# Side-chain variants of a nanobody against an integrase family protein

The target is an integrase family protein from Gammaproteobacteria, possibly a single domain of it. The modelled site combines loops with neighbouring helices and strands. No experimental measurements are used here: all structures and binding effects are computational predictions.

Target sequence: MAKSAYPTGVENHGGTLRIWFIYKGSRVRESLGVPDTPKNRKVAGELRASVCFSIKTGSFNYAAQFPDSPNLKRFGMESKEITVLELAE

Starting nanobody (VHH) sequence: EVQLVESGGGLVQPGRSLTLSCAASGFTVSDNVVGWYRQAPGKQRELVAAIEDEETFYIDSVRGRFTISRDNAKNSIYLQMNSLRPEDTALYYCARIEYSLSLRRWVHYWGQGTQVTVSS

Folding the sequences together gives this model.
């Protein structure tokens, strides 16, 4: 059964796919608004891996990736804000 | 230019059946993920059913009652809705779902919607 074929950090929530990842020390979840199909599971896994890599390397732009996310308010984001870490260099 | 035109909605009594149709143009339905969403008043649009290649998907509340199908010759998709309940009342949308590599996110192409009302 394809249940065991969910890529890391990809889950079904309410009939659509959702990803979770760690951002600024907390688990966050982003709904993708797409059906839970084998092709979409694979694409969601690749998307999640790309997000995690971008976070690790400091290149992640949350608002560009998830422009409609309710988490933008949670993190106080505008696309042009500079993080404290970038300024400390 | 992608177009999706839904039809077949109406007012029906609980327990009855209804078939929705969606005529697609500007793309080939068999090469894409296509499906049905619905939006009840005051609620967000939710997935109902989808088809990709020969594989189908349904949300739990409609499994066993609704059937999605595709007619590649007519470039159309259908939703057969049996044993309708008042909770199925919603505006039903046909959709093409595509992952944009350049945007690195999914995009939806929506039709105008067709109203289904299930009421005594």
């Amino acid at each position: 059964m394809a249940k065991s074929a969910y890529p890391t950090g990809v889950e079904n929530h309410g009939g659509t796919l959702r990803i979770w990842f760690i951002y600024k020390g907390s688990r966050v979840r982003e709904s993708l608004g797409v059906p839970d199909t084998p092709k979409n599971r694979k694409v969601a896994g690749e998307l999640r891996a790309s997000v995690c890599f971008s976070i690790k390397t400091g290149s992640f732009n949350y608002a560009a990736q998830f422009p409609d996310s309710p988490n933008l308010k949670r993190f106080g984001m505008e696309s042009k804000e500079i993080t404290v870490l970038e300024l400390a260099e | 230019e992608v177009q999706l035109v839904e039809s077949g909605g109406g007012l029906v009594q609980p327990g009855r059946s209804l078939t929705l149709s969606c005529a697609a143009s500007g793309f080939t339905v068999s090469d894409n993920v296509v499906g049905w969403y619905r939006q009840a008043p005051g609620k967000q649009r939710e997935l109902v059913a989808a088809i990709e290649d020969e594989e189908t998907f349904y949300i739990d509340s409609v499994r066993g009652r609704f059937t999605i199908s595709r007619d590649n010759a007519k470039n159309s998709i259908y939703l057969q809705m049996n044993s309708l309940r008042p909770e199925d009342t919603a505006l039903y949308y046909c959709a093409r779902i595509e992952y944009s590599l350049s945007l690195r996110r999914w995009v939806h192409y929506w039709g105008q919607g067709t109203q289904v009302t299930v009421s005594s």

Numbering is sequential along each chain and follows no antibody scheme. Every mutation is in the binder, and each variant is built from and compared with the reference, the best design up to that point.

## CDR3 and the target's loops and helices

Trp106→Phe shrinks a CDR3 side chain that lies against target Leu32, Val34, Asn40, Val43 and Ala44. Carrying it, the binder is predicted to bind much like the reference, which is retained. Phe106 keeps all these partners except Ala44, and binder Phe57 gains contact with target Thr37. A smaller aromatic ring appears sufficient for this largely nonpolar patch.

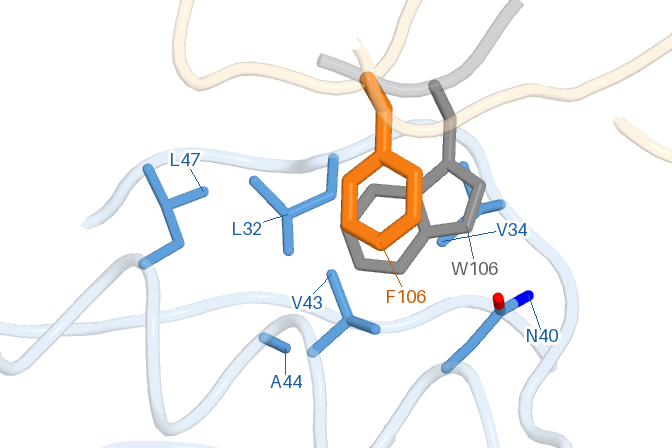
Trp106→Phe, with the old side chain gray, the new one orange, and target residues including Leu32, Val34 and Val43 blue. In every panel, a dashed line is a polar contact in that particular model; the text follows the consensus of the predictions, so the two can differ.

Trp106→Ile puts a branched aliphatic residue at the same patch. Its computed effect is to weaken binding. Ile106 cannot be placed reliably, so the loss of a broad, flat packing surface is only a possible explanation.

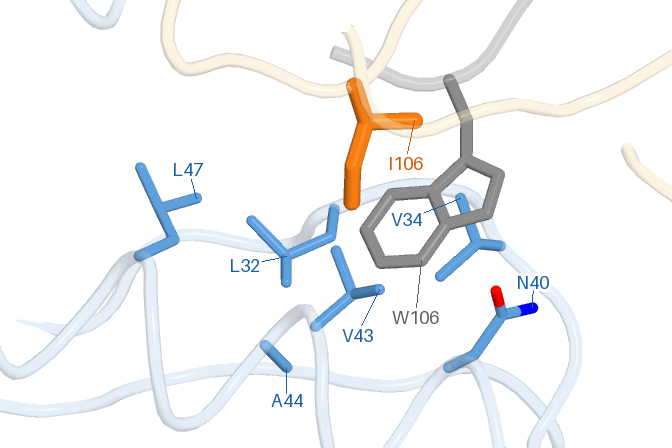
Trp106→Ile beside target Leu32, Val34, Asn40 and Val43.

Arg104→Gly removes a side chain that hydrogen-bonds to target Ser50, at a residue whose backbone bonds to target Gln65. Bearing this mutation, the binder has about the same predicted affinity, and Arg104 stays. The Ser50 bond disappears while the backbone bond survives, suggesting that the side chain contributes little.

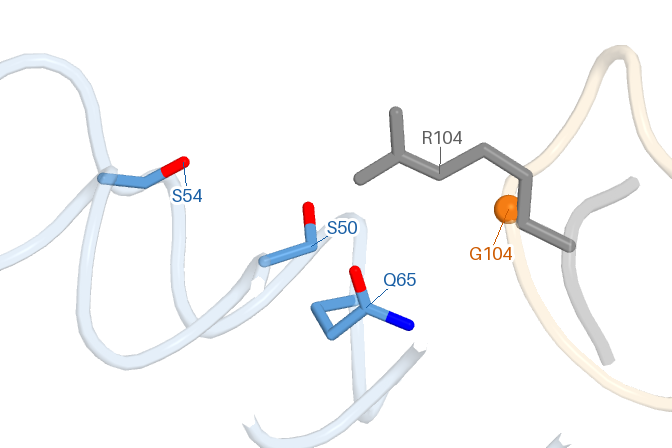
Arg104→Gly with target Ser50, Ser54 and Gln65.

Ile97→Lys introduces a charge where CDR3 rests on target Val34 and Pro35. With it, the binder is expected to bind less tightly. The pose is too uncertain to assign contacts, but drawing a charged amine out of water beside nonpolar residues is probably costly.

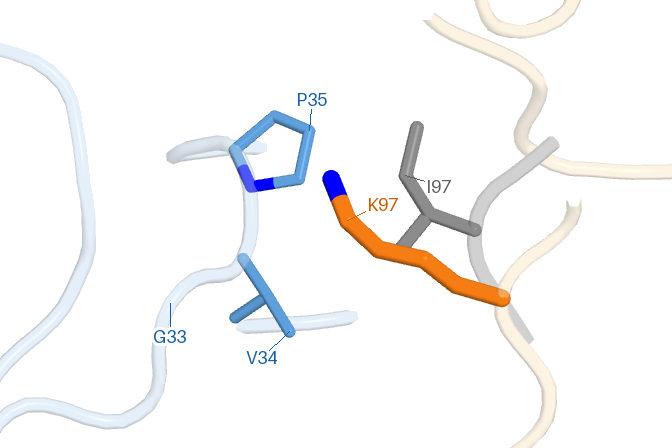
Ile97→Lys next to target Gly33, Val34 and Pro35.

## Polar positions in CDR2 and CDR3

Glu54→Asp shortens an acidic CDR2 residue that has no persistent contact with the target. The variant is modelled as binding about as well as the reference and is not adopted. Asp54 also lacks a stable partner, which likely explains why length matters little here.

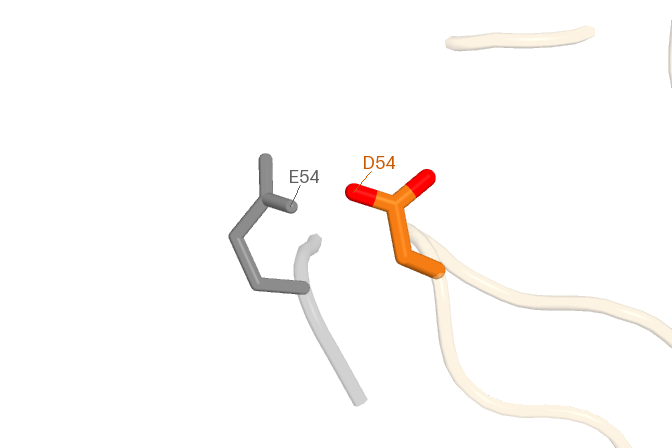
Glu54→Asp, with no target residue near enough to show.

His108→Thr replaces a CDR3 ring that hydrogen-bonds to the backbone of target Gly33. The mutation leaves predicted binding essentially as it is, and the reference stands. Thr108 makes no lasting contact, and binder Arg105 leaves target Pro67, while binder Phe57 and Asp60 pick up target Thr37 and Gly14, respectively. The histidine's bond may be worth little, or these shifts may offset its loss.

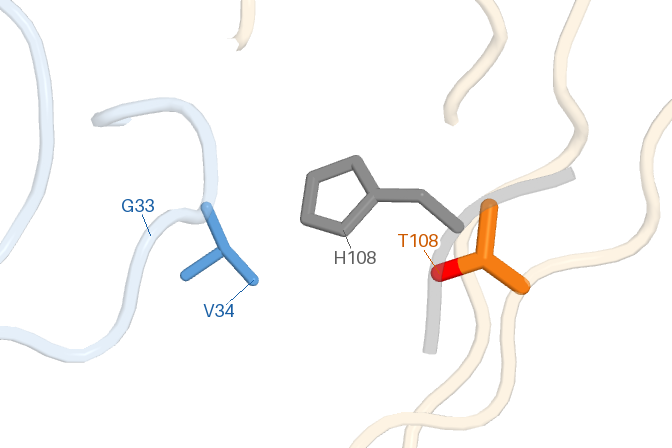
His108→Thr beside target Gly33 and Val34.

Glu52→Asp trims a CDR2 side chain that only grazes target Thr37 and Lys39. Bearing it, the binder shows roughly unchanged computed affinity, and Glu52 remains. Asp52 holds no consistent contact, although binder Phe57 gains one with Thr37. There seems to be little interaction to lose in this background.

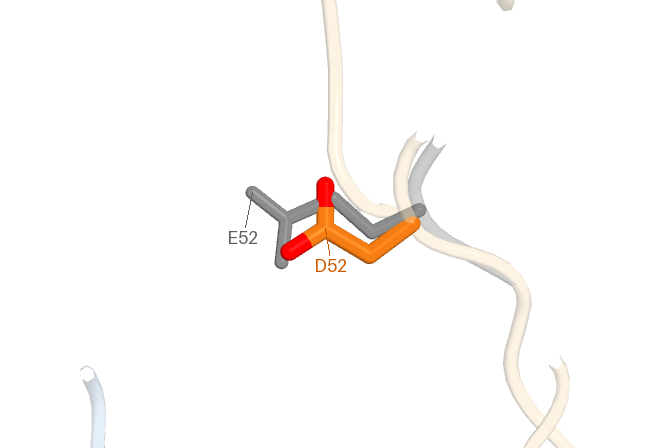
Glu52→Asp, with the earlier binder overlaid on the variant's pose and no target residue near enough to show.

## The surface around target Val34 and Pro35

Trp106→Leu exchanges the indole covering target Leu32, Val34, Asn40, Val43 and Ala44 for a smaller hydrophobic group. With leucine, the binder is expected to bind less tightly. No dependable placement emerges, but the contrast with phenylalanine suggests that hydrophobicity without a ring is insufficient.

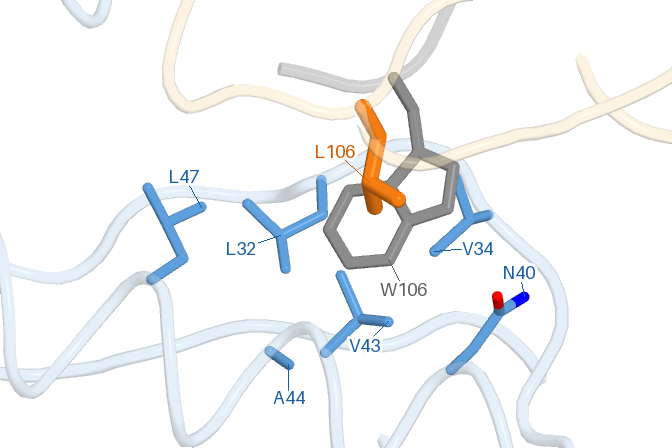
Trp106→Leu with target Leu32, Val34, Val43 and Ala44.

Trp106→Asp substitutes a short acid for the ring on that patch. Carrying it, the binder is predicted to bind worse than the reference. Its contacts are unresolved, though a carboxylate would plausibly both forfeit packing and resist burial among aliphatic side chains.

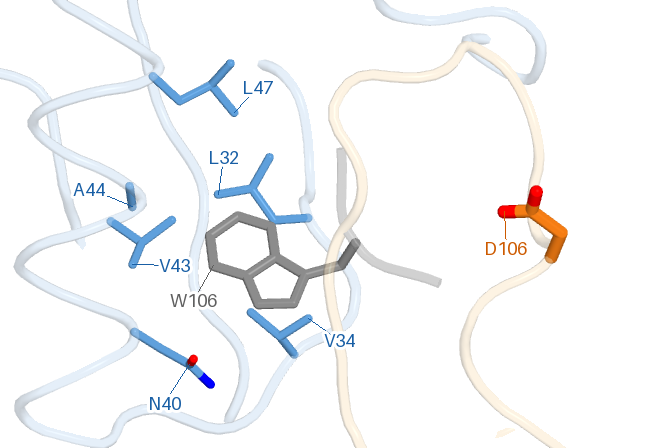
Trp106→Asp, with the variant overlaid on the earlier design's pose near target Leu32, Val34 and Val43.

Ala50→Thr enlarges a CDR2 residue that touches target Pro35. Its modelled effect is to strengthen binding greatly, and this variant becomes the reference. Thr50 touches the same proline, so its contacts alone do not explain the size of the gain. The small branched side chain may fill the space against the proline ring more completely.

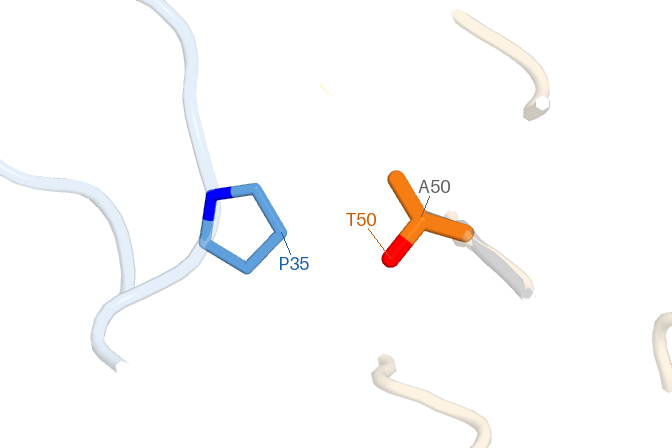
Ala50→Thr at target Pro35, with the earlier binder overlaid on the variant's pose.

Thr50→Tyr places a much larger side chain at this Pro35 contact. Bearing tyrosine, the binder is predicted to bind less strongly, so Thr50 is kept. Tyr50 still meets Pro35 and adds a hydrogen bond to target Asn40. Accommodating the ring may cost more than the extra bond returns.

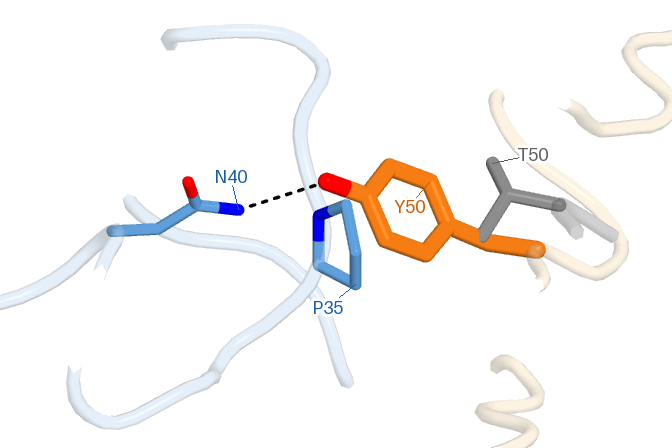
Thr50→Tyr with target Pro35 and Asn40.

Phe57→Tyr adds a hydroxyl to a CDR2 ring that, in the current reference, lies on target Gly15 and Pro35. With it, the binder is expected to bind more tightly, and Tyr57 joins Thr50 in the reference. The tyrosine hydrogen-bonds to the Gly15 backbone and contacts target Pro35 and Asp36. The likely benefit is a polar anchor added without sacrificing aromatic packing.

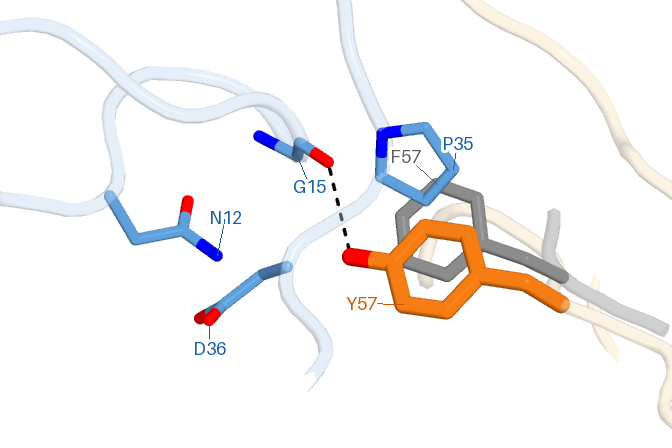
Phe57→Tyr among target Asn12, Gly15, Pro35 and Asp36.

## CDR3 between target Gly33 and Pro67

Arg105→Tyr replaces a side chain that hydrogen-bonds to the backbone of target Ala64 and runs along target Gln65 and Pro67. Carrying it, the binder is computed to bind worse than the reference. Tyr105 instead meets target Leu32, Leu47 and Phe66, and binder Arg104 loses its backbone bond to Gln65. Reaching these hydrophobic residues may pull CDR3 out of position.

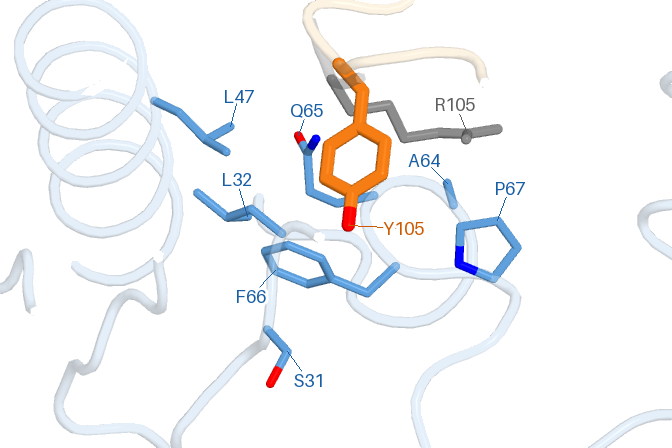
Arg105→Tyr with target Leu32, Leu47, Ala64, Gln65, Phe66 and Pro67.

His108→Phe puts a nonpolar ring where histidine now both touches target Gly33 and bonds to its backbone. The mutation strengthens predicted binding and is carried into the reference. Phe108 lies against Gly33 without the hydrogen bond. Glycine leaves the backbone accessible, and covering it with a flat hydrophobic face appears to be worth more than that bond.

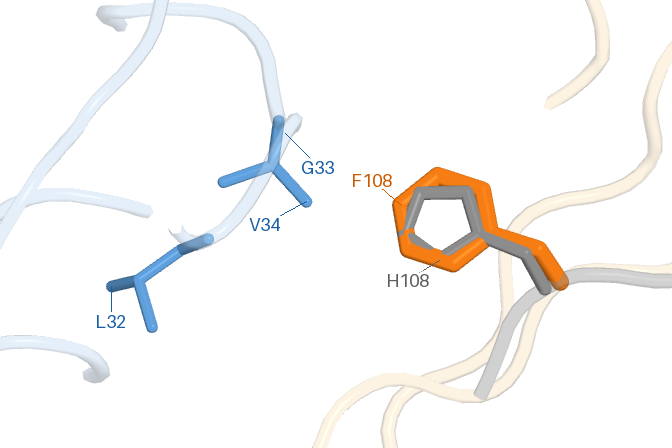
His108→Phe beside target Leu32, Gly33 and Val34.

Trp106→Val sets a small branched residue in place of the indole, which still contacts target Leu32, Val34, Asn40, Val43 and Ala44. Bearing valine, the binder is predicted to bind far less strongly. Its position is uncertain, but valine is probably too short to span the patch and, like isoleucine and leucine, it lacks a ring.

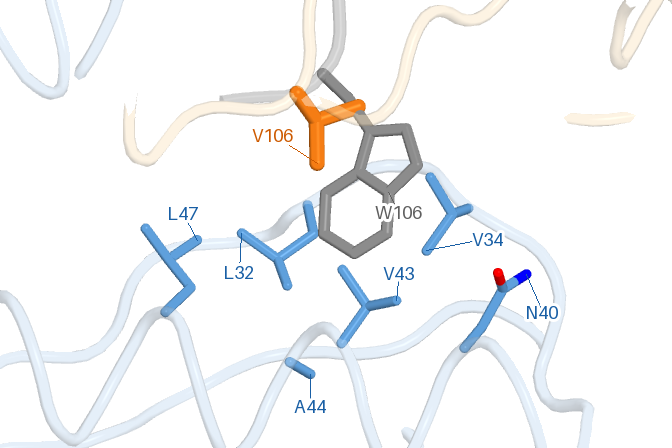
Trp106→Val near target Leu32, Val34, Val43 and Leu47.

Phe108→Asn swaps the ring on target Gly33 for a small amide. With asparagine, the binder is expected to bind less tightly, and Phe108 stays. Asn108 finds no stable partner, although binder Arg105 regains its bond to the target Ala64 backbone and its contact with target Gln65. Like threonine, asparagine presumably cannot supply the packing that phenylalanine provides.

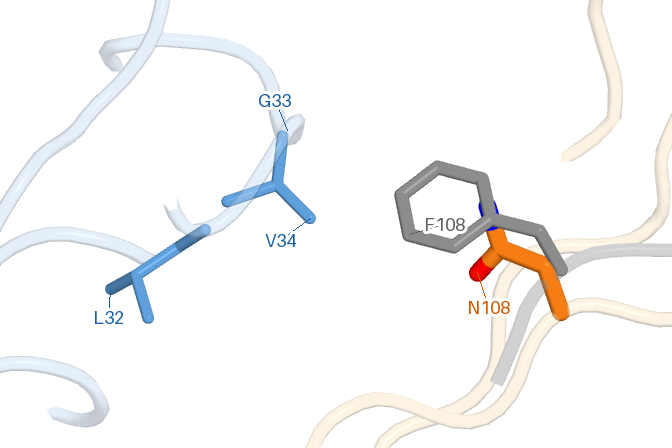
Phe108→Asn with target Leu32, Gly33 and Val34.

Arg105→Trp introduces a bulky aromatic where arginine now contacts only target Pro67. Carrying it, the binder is modelled as binding far worse than the reference. Trp105 reaches target Leu32, Leu47 and Phe66. Binder Ile59 and Phe108 gain contacts with target Gly15 and Val34, respectively, and binder Trp106 hydrogen-bonds to target Asn40. As with tyrosine, however, the backbone bond from binder Arg104 to target Gln65 is lost, suggesting that disturbing the loop outweighs the added contacts.

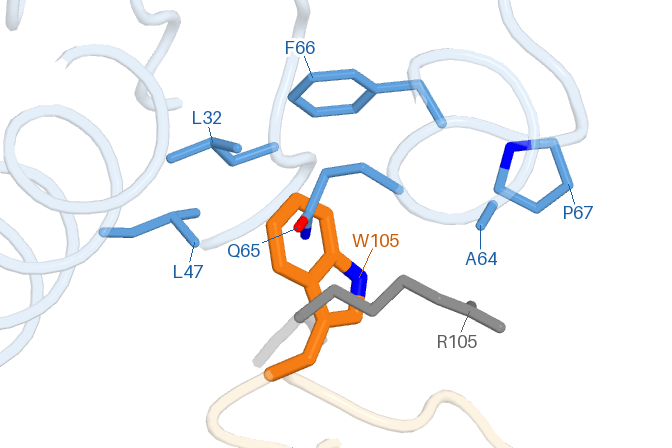
Arg105→Trp among target Leu32, Leu47, Gln65, Phe66 and Pro67.

## The interface as a whole

The best design in the series carries Ala50→Thr/Phe57→Tyr/His108→Phe and is predicted to bind far better than the start. Its interface is modelled with moderate confidence.

Final sequence: EVQLVESGGGLVQPGRSLTLSCAASGFTVSDNVVGWYRQAPGKQRELVATIEDEETYYIDSVRGRFTISRDNAKNSIYLQMNSLRPEDTALYYCARIEYSLSLRRWVFYWGQGTQVTVSS

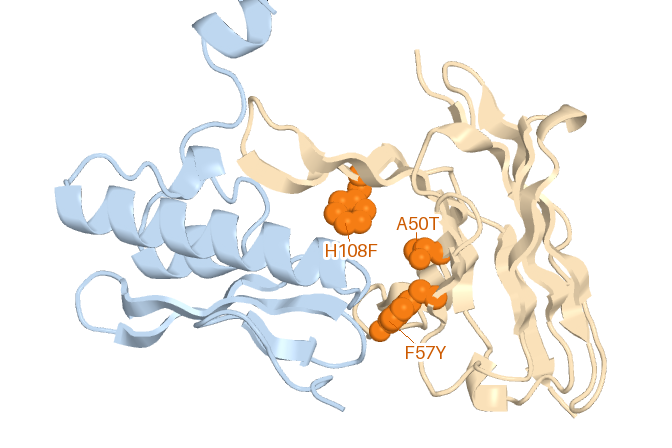
The whole final complex, with the target pale blue, the binder pale orange and the side chains that differ from the start as orange spheres.

The predictions favor a binder that fits closely around the target loop from Leu32 to Asp36. In CDR2, they prefer threonine at position 50 against target Pro35, over both alanine and tyrosine, and tyrosine at 57, which combines packing with a bond to the target Gly15 backbone. In CDR3, they favor an aromatic residue at 106, either tryptophan or phenylalanine, and phenylalanine at 108 over target Gly33. Arginine is the best residue tested at 105, possibly because it preserves the neighbouring backbone bond to target Gln65.

The final model also has binder Tyr37 bonded to the target Gly33 backbone, binder Leu47 on target Thr16 and Pro35, and binder Tyr99 on target Val43 and Leu47, but no variant tests these residues. In the starting background, the binder tolerates glycine at 104 and aspartate at 52 or 54. The tolerance at 52 may not carry over, since binder Glu52 forms a salt bridge with target Lys39 in the final design.

The predictions disfavor aliphatic or acidic residues at binder position 106, lysine at 97 and large aromatics at 105. Across these variants, a side chain whose size and shape suit the surface appears to be a better guide to predicted binding than added contacts or hydrogen bonds alone.